Shaping a minibinder against a Streptomyces I36 peptidase inhibitor

The surface this binder covers is made mostly of loops, with nonpolar and aromatic side chains lying close to a pair of aspartates. It belongs to a Streptomyces protein of peptidase inhibitor family I36, shown here as what may be a single domain. The binder, 65 residues long, lays two helices across it.

Target sequence: ALVAAALGLVMLQDAPSAEAAQGYERCPIGHACFFSERDGQGEMCGWYDDEEDWQKGIIVCDWGRDSAPRSAVNNGYQGDPLDDVQYYRGAAYEEPLGCLQSNEARNLSPVAVRSLKWLPDC

Starting binder: MSEEIRRKKERIDRLSREMGRIRRKLYELKKSKGPDPEEIRILEEEMKILKEENAKTFKKVYLNQ

Backbone model:
């Protein structure tokens, strides 16, 4: 939708800032990563594989126990048959919150996340 | 930054690409008619090893663990 009165503030179409691009570049290829601050800033957690519980897996996201992630990037390998990632409020893939398509990076609503799962399509 | 960190980041990249190749092959084998179950087992075991190695390196580089 167009913001007719203030067209200079079309935030949905802005390229990421240099700080955001650099923050998201920390996420290795093949991984989905979540950040404690907006625009890929702050502490990072990341996963190549499904994670049933952010607080009990091989990768434990310590800061995620007490803080909601504020941004995320899906740096999954484009062309992988499972290249989209759905994330959930509860452990064990309960209560879907959103889904990141391949190469998608965005800021998130500040809701706790406890699991994620790679899918072929969002 | 340090040479050690750079090498570990390169290792994560290599592991991720290899895991991607294996994941794609497993997907195609499991879709095929009459896949060799031994080939699937070997690839799944290799993937398990790579995932464990990737997670260990990731924690050291990105989580300071």
């Amino acid at each position: 939708a167009l913001v007719a009165a203030a067209l200079g503030l079309v935030m949905l179409q802005d390229a990421p800032s240099a700080e955001a691009a650099q923050g998201y570049e920390r996420c290795p290829i093949g991984h989905a990563c979540f950040f404690s601050e907006r625009d890929g800033q702050g502490e990072m957690c990341g996963w190549y594989d499904d994670e049933e519980d952010w607080q009990k897996g091989i990768i434990v996201c310590d800061w995620g126990r007490d803080s909601a992630p504020r941004s995320a990037v899906n740096n999954g390998y484009q062309g992988d048959p499972l290249d989209d990632v759905q994330y959930y409020r509860g452990a064990a893939y309960e209560e879907p919150l959103g889904c990141l398509q391949s190469n998608e990076a965005r800021n998130l609503s500040p809701v706790a996340v406890r699991s994620l799962k790679w899918l072929p399509d969002c | 930054m340090s040479e050690e960190i750079r090498r570990k980041k390169e290792r994560i990249d290599r592991l991720s690409r290899e895991m991607g190749r294996i994941r794609r092959k497993l997907y195609e084998l499991k879709k095929s008619k009459g896949p060799d179950p031994e080939e699937i087992r070997i690839l799944e075991e290799e993937m398990k090893i790579l995932k464990e190695e990737n997670a260990k390196t990731f924690k050291k580089v990105y989580l300071n663990q």

All structures here are models, and every effect on binding is predicted from them rather than measured.

At the start, the binder's first helix runs past target Pro28, Ile29, Tyr48, Asp80 and Pro81. The second meets target Pro28, His31, Met44, Gly46, Asp49, Ile58 and Ile59. Each mutant carries swaps in the binder and is compared with the incumbent, the best design so far.

1. Ala55→Lys with Tyr62→Ile is expected to hurt, and the starting design stays. Binder Ala55 rests against target Ile58 and Ile59, while Tyr62 covers target Pro28 and Met44. The mutant cannot be placed reliably, so its contacts are unknown. A long charged chain may suit the isoleucines poorly, or the lost ring may matter.

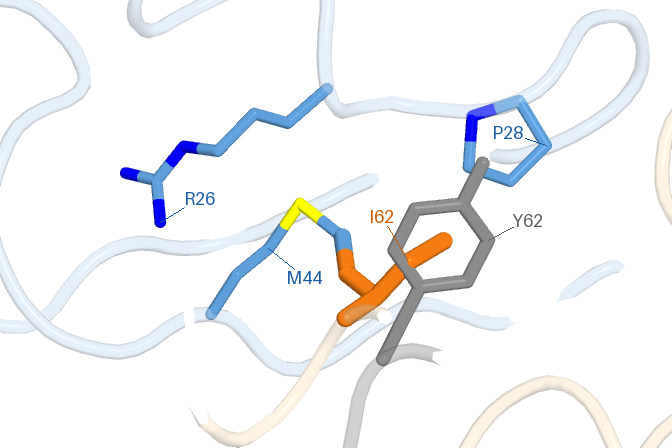
Tyr62→Ile beside target Arg26, Pro28 and Met44, with the old side chain gray, the new one orange and the target's residues blue. These views use one predicted model apiece and draw its polar contacts as dashes; the text follows the consensus of the predictions, so the two can differ.

2. With Lys51→Leu and Glu52→Ala, the binder is predicted to bind more tightly, and this mutant becomes the incumbent. Leu51 gives up lysine's salt bridge to target Asp49 but lies against both Asp49 and Tyr48, and binder Arg23 now pairs with Asp49. Position 52 makes no lasting contact either way. Nonpolar cover for the tyrosine plausibly helps, though the swaps are not tested separately.

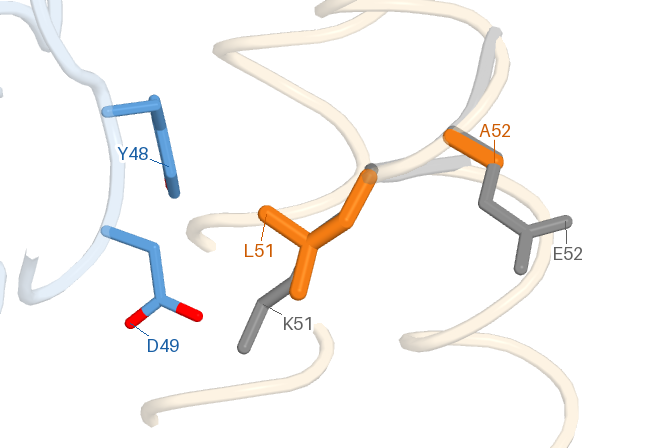
Lys51→Leu and Glu52→Ala, with target Tyr48 and Asp49.

3. Arg23→Gln plus Phe58→Val is expected to hurt badly. In the incumbent, Arg23 touches target Tyr48 and pairs with Asp49, while Phe58 spans target Pro28, His31, Met44, Gly46 and Ile59. Removing both a charge and a broad ring leaves no trustworthy model of the complex.

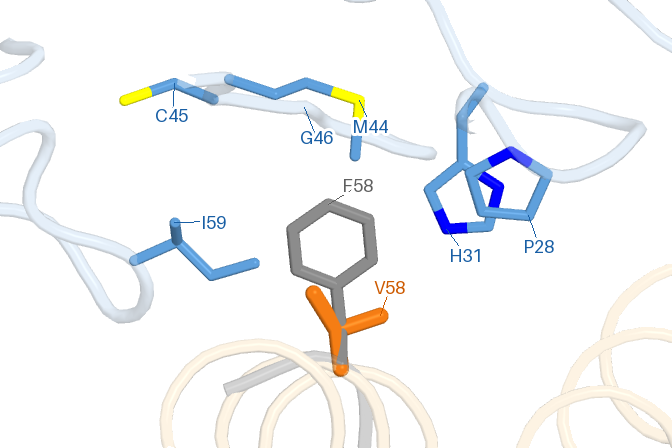
Phe58→Val, overlaid on the earlier design's pose, among target Pro28, His31, Met44, Gly46 and Ile59.

4. Ser16→Ala and Gly20→His together are predicted to bind far more tightly, and both are kept. Ala16 loses serine's hydrogen bond to the backbone of target Ile29 but still nestles against Ile29 and Tyr48. His20 adds a ring where there was no side chain, reaching target Tyr77 and hydrogen-bonding to Asp80. Both positions keep their backbone hydrogen bonds to Tyr48. The histidine's reach is a likely contributor, though only the pair is tested.

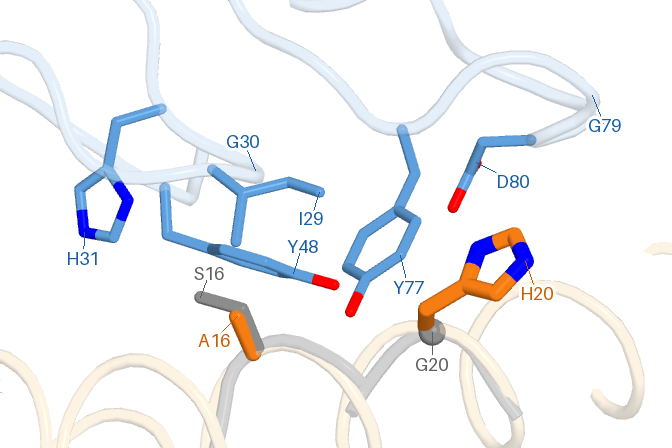
Ser16→Ala and Gly20→His near target Ile29, Tyr48, Tyr77 and Asp80.

5. Met19→Tyr with Arg23→Ile is predicted to bind much more weakly. Both original residues lean on target Tyr48, and Arg23 also hydrogen-bonds to its backbone, which an isoleucine side chain cannot do. No dependable pose emerges to show which swap is responsible.

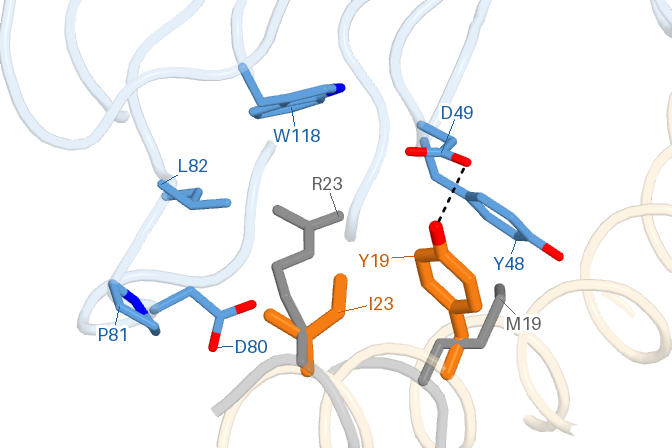
Arg23→Ile and Met19→Tyr around target Tyr48, Asp49 and Asp80.

6. Combining Arg23→Phe and Ala55→Gly is also expected to hurt greatly. Phenylalanine cannot supply arginine's hydrogen bond to target Tyr48. Glycine removes the methyl group facing target Ile58 and Ile59 and tends to loosen a helix. These remain inferences, since the mutant's placement is uncertain.

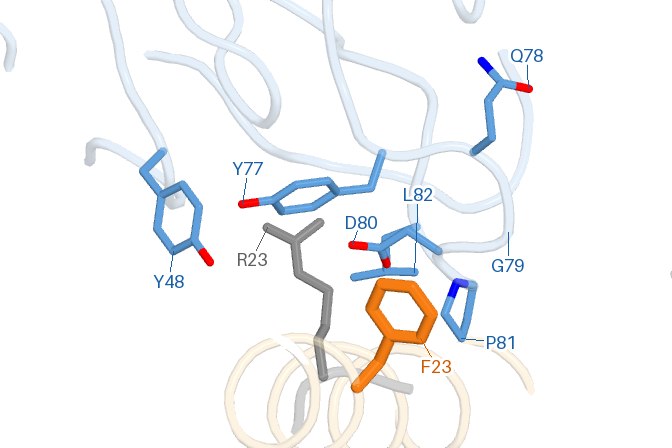
Arg23→Phe beside target Tyr48, Asp80, Pro81 and Leu82.

7. The pair Arg24→Val and Glu38→Ala is expected to help, and it joins the incumbent. Position 24 only grazes target Pro81 before and after, and position 38 has no stable partner on the target. Binder Ala16 picks up a contact with target Tyr77, but the swapped residues' own contacts do not explain the gain.

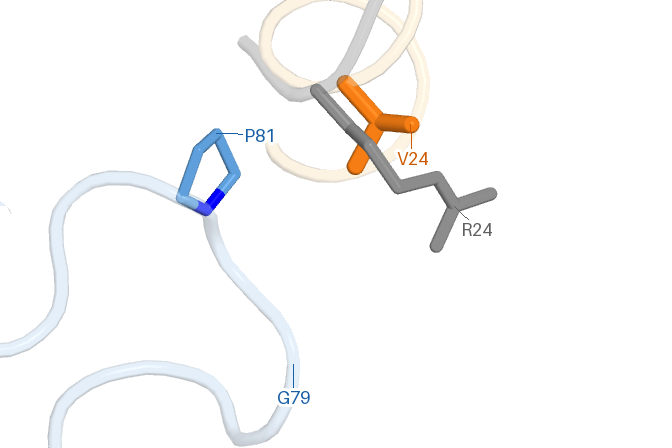
Arg24→Val next to target Gly79 and Pro81.

8. Asp13→Ala with Met47→Phe leaves predicted binding about the same, so neither is adopted. Ala13 all but loses aspartate's contact with target Ile29, while Phe47 reaches target Tyr48 and Asp49, which methionine did not. The two effects may cancel, or both may be small.

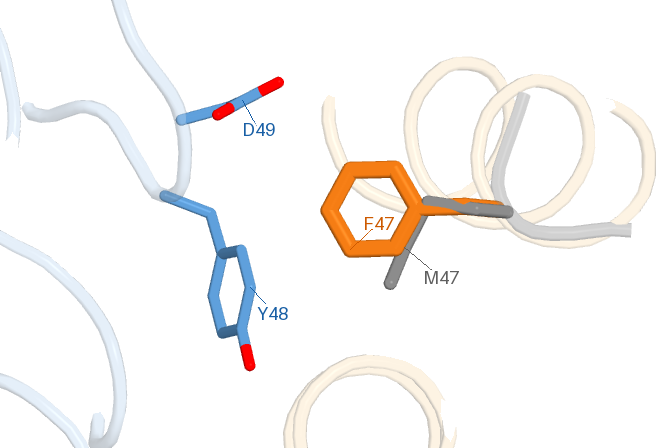
Met47→Phe alongside target Tyr48 and Asp49.

9. A mutant carrying Arg17→His and Phe58→Ile is predicted to bind more weakly. His17 keeps the contact with target Tyr77 and adds a hydrogen bond to it. The binder's new Ile58 still meets target Pro28, His31 and Ile59 but misses Met44 and Gly46, and binder Ala16 stops packing against target Tyr48. Isoleucine may be too small to cover the patch that the flat ring spans.

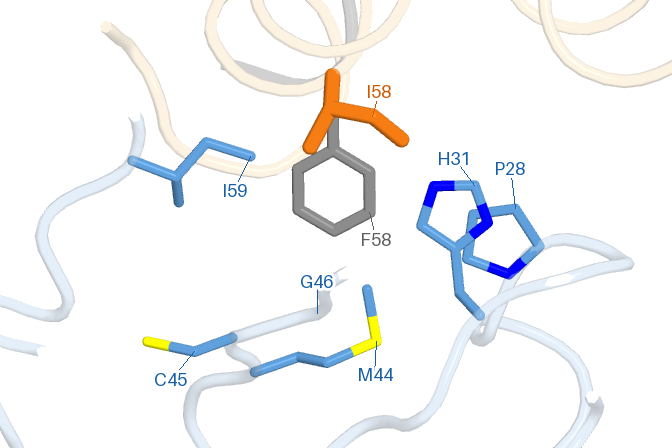
Phe58→Ile facing target Pro28, His31, Met44, Gly46 and Ile59.

10. Met19→Phe and His20→Tyr are expected to hurt severely. Phe19 adds target Asp49 to its Tyr48 contact. Tyr20 touches target Tyr77, Gly79 and Asp80, but the hydrogen bonds from position 20 to Asp80 and Tyr48 disappear. Binder Ala16 loses Ile29, Tyr77 and its backbone bond to Tyr48. New contacts form elsewhere, suggesting that the larger rings shift the binder's seating.

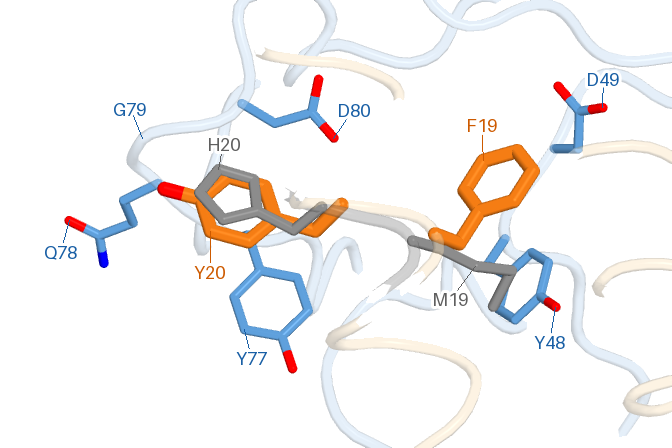
His20→Tyr and Met19→Phe near target Tyr48, Asp49, Tyr77 and Asp80.

11. Much weaker binding is predicted for Ile12→Asp with Met19→Val. Isoleucine sits against target Pro28, whereas aspartate merely brushes Pro28 and Ile29, a nonpolar spot with little to offer a charge. Val19 still touches target Tyr48, and binder Leu15 joins it. However, binder Ala16 lets go of Tyr48, and Arg17 of target Tyr77.

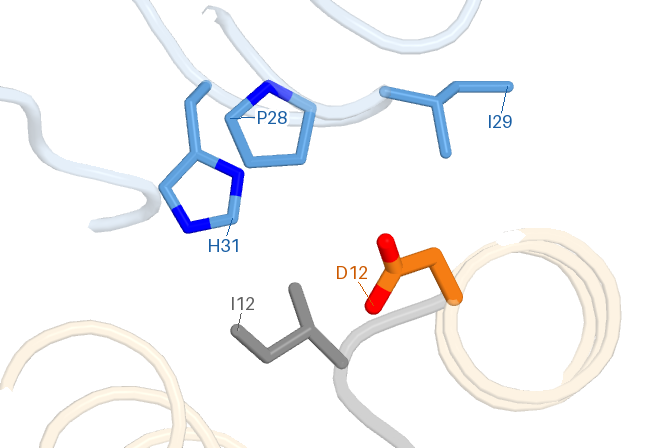
Ile12→Asp by target Pro28, Ile29 and His31.

12. Arg17→His, this time with Arg23→Ile, is expected to hurt. His17 again hydrogen-bonds to target Tyr77. In the incumbent, Arg23 lies along target Tyr48, Asp80 and Leu82 and forms a salt bridge with Asp80. Ile23 touches Tyr48, Asp80 and Pro81 but cannot pair with the charge, a plausible cost. Binder Ala16 also loses its packing against Tyr48, as in the other His17 mutant, so the histidine may share the blame.

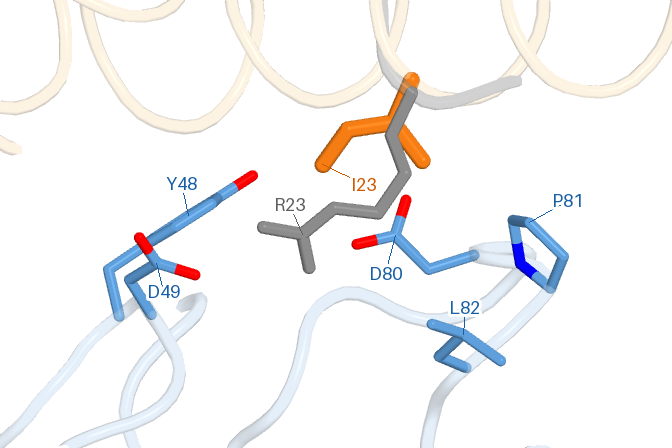
Arg23→Ile among target Tyr48, Asp80, Pro81 and Leu82.

13. Leu51→Ile plus Tyr62→Thr is predicted to bind far more weakly. Ile51 retains target Asp49 but not Tyr48, and Thr62 leaves target Pro28 and scarcely reaches Met44. Binder Ala16 and Ala55 lose target Tyr48 and Ile58 respectively, despite added contacts at target Pro81 and Leu82. Shape seems to count, since even an isomer of leucine misses the tyrosine here.

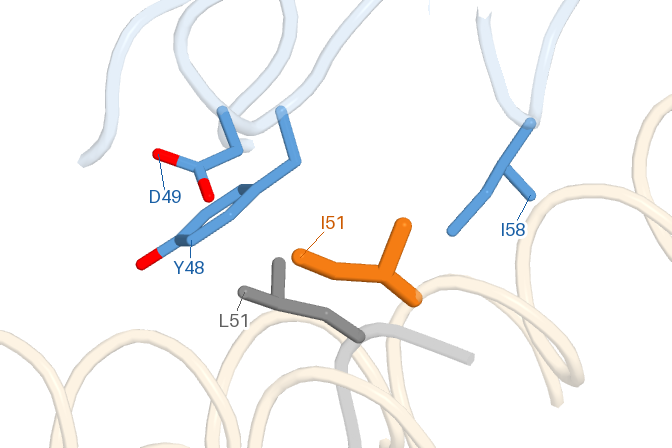
Leu51→Ile with target Tyr48, Asp49 and Ile58.

14. Asn54→Met and Tyr62→Ala are expected to hurt substantially. Met54 trades a hydrogen bond to target His31 for packing against His31 and Tyr48. Ala62 makes no sustained contact, giving up target Pro28 and Met44, and binder Ala16 again parts from Tyr48. The missing bond and the missing ring could each contribute.

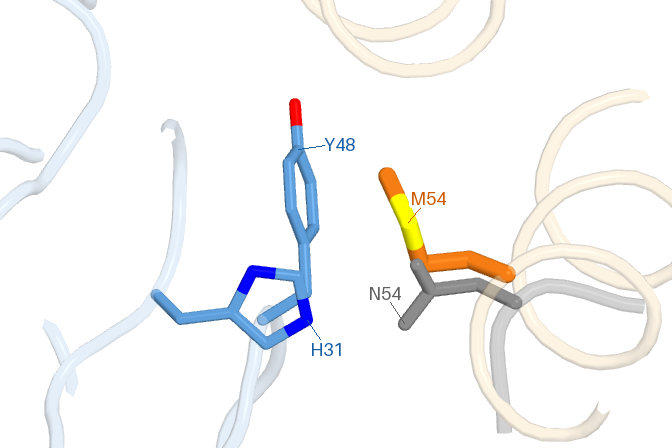
Asn54→Met beside target His31 and Tyr48.

15. With Ala55→Pro and Lys59→Leu, the design is predicted to bind much more weakly. The complex cannot be modelled with confidence. Proline probably distorts the helix where it passes target Ile58 and Ile59, and leucine cannot reproduce lysine's hydrogen bond to the backbone of target Ile58.

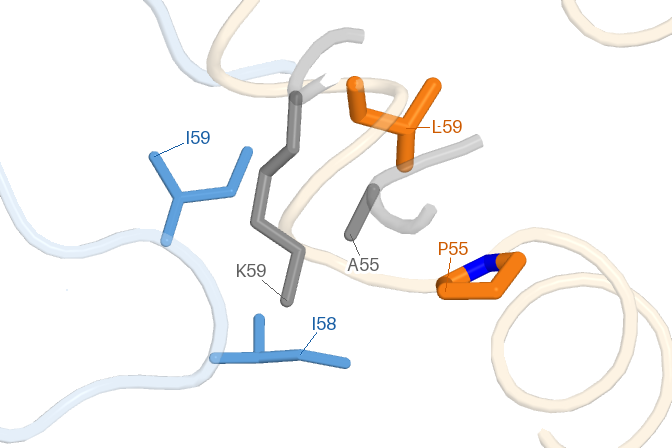
Ala55→Pro and Lys59→Leu, superimposed on the earlier design's pose, by target Ile58 and Ile59.

16. Phe58→Arg together with Lys59→Met is expected to do considerable harm. Arginine would bring a charge to the largely nonpolar patch around target Pro28, Met44 and Ile59, and methionine lacks the amine that bonds to the backbone of target Ile58. Again there is no reliable pose against which to check these ideas.

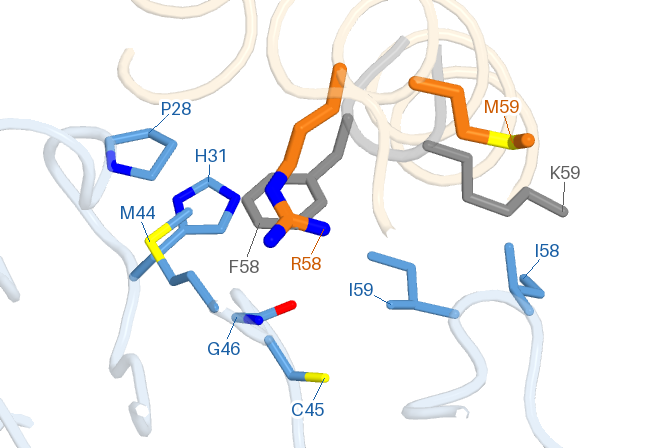
Phe58→Arg and Lys59→Met near target Pro28, His31, Met44, Ile58 and Ile59.

17. Arg23→Leu with Phe58→Met is predicted to bind far more weakly. Leu23 holds only target Tyr48, losing Leu82 and the Asp80 salt bridge. Met58 keeps target His31, Gly46 and Ile59 but drops Pro28 and Met44. Binder Lys59 gains some packing, while Ala16 and Arg17 leave target Tyr77. Nonpolar character alone appears insufficient at either swapped position.

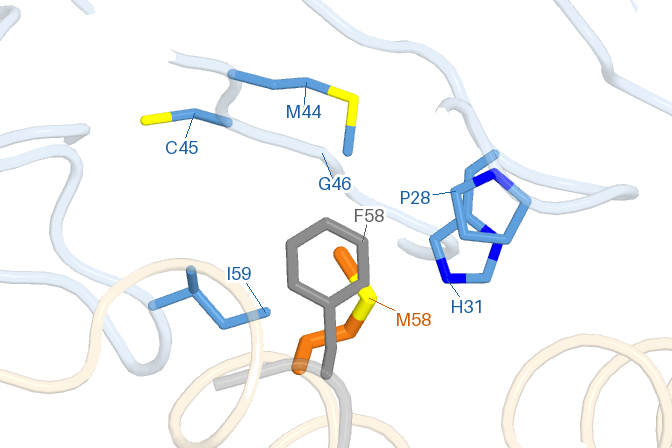
Phe58→Met amid target Pro28, His31, Met44, Gly46 and Ile59.

18. Ala16→Thr and Arg23→Asp are expected to hurt a great deal. Threonine's branched side chain may crowd the space alanine occupies among target Ile29, Tyr48 and Tyr77. Aspartate would put a negative charge near target Asp80, turning attraction into likely repulsion. The mutant finds no convincing pose.

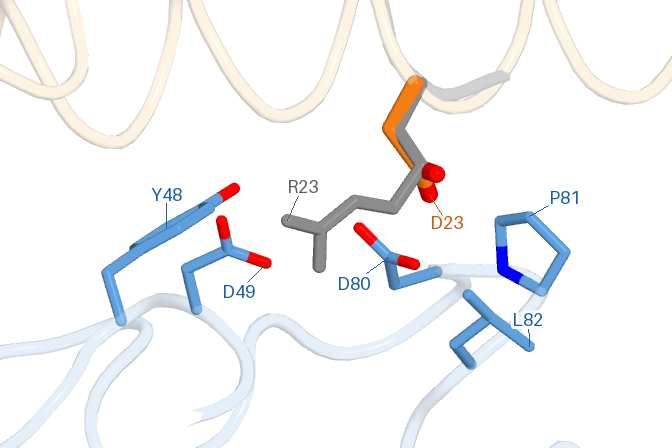
Arg23→Asp, placed on the earlier design's pose, near target Tyr48, Asp49 and Asp80.

19. His20→Tyr paired with Tyr62→Trp is predicted to bind more weakly. Trp62 preserves the contacts with target Pro28 and Met44 and adds a hydrogen bond to the backbone of target Arg26. Tyr20 keeps its backbone bond to target Tyr48 but again fails to hydrogen-bond to Asp80, while binder Ala16 and Arg17 lose target Tyr77. Both Tyr20 mutants thus hint that histidine fits better, leaving tryptophan's own effect unresolved.

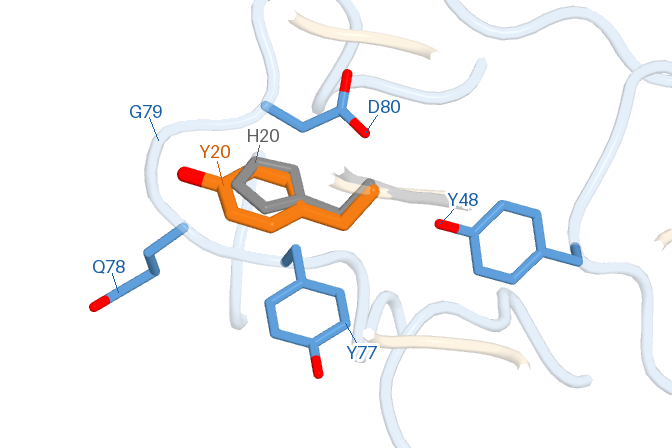
His20→Tyr with target Tyr48, Tyr77, Gly79 and Asp80.

The best design overall is mutant 7, which carries Ser16→Ala, Gly20→His, Arg24→Val, Glu38→Ala, Lys51→Leu and Glu52→Ala. It is predicted to bind far more tightly than the start, and its interface is modelled with confidence.

Final binder: MSEEIRRKKERIDRLAREMHRIRVKLYELKKSKGPDPAEIRILEEEMKILLAENAKTFKKVYLNQ

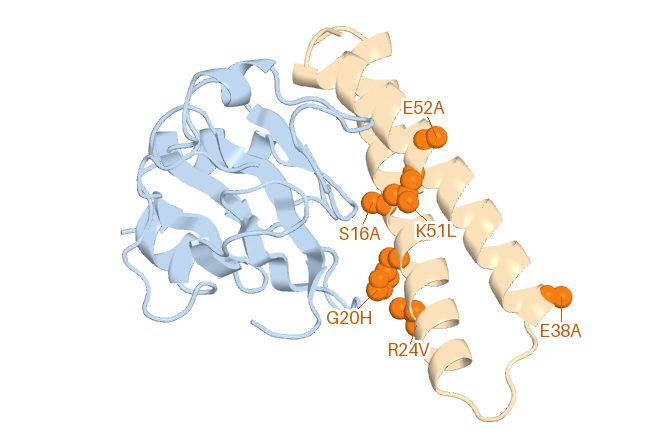
The whole final complex, with the target pale blue, the binder pale orange and the side chains that differ from the start as orange spheres.

Because the swaps come in pairs, preferences at single positions are inferences. On the first helix, the predictions favor a close fit around target Tyr48: a small alanine at binder position 16, a flexible methionine at 19, and histidine and arginine at 20 and 23 to engage target Asp80. Nonpolar Ile12 suits target Pro28.

On the second helix, they favor leucine at 51 against target Tyr48 and alanine at 55 against the target's two isoleucines. Aromatic rings at 58 and 62 cover target Pro28 and Met44, while Asn54 and Lys59 supply hydrogen bonds to target His31 and the backbone of target Ile58.

The predictions discourage removing either ring, neutralizing or reversing the charge at 23, placing larger rings at 19 or 20, putting charges on the nonpolar patches, and using glycine or proline at 55. Added contacts seem to count for little when the binder's Ala16 loses its seat against target Tyr48 and Tyr77.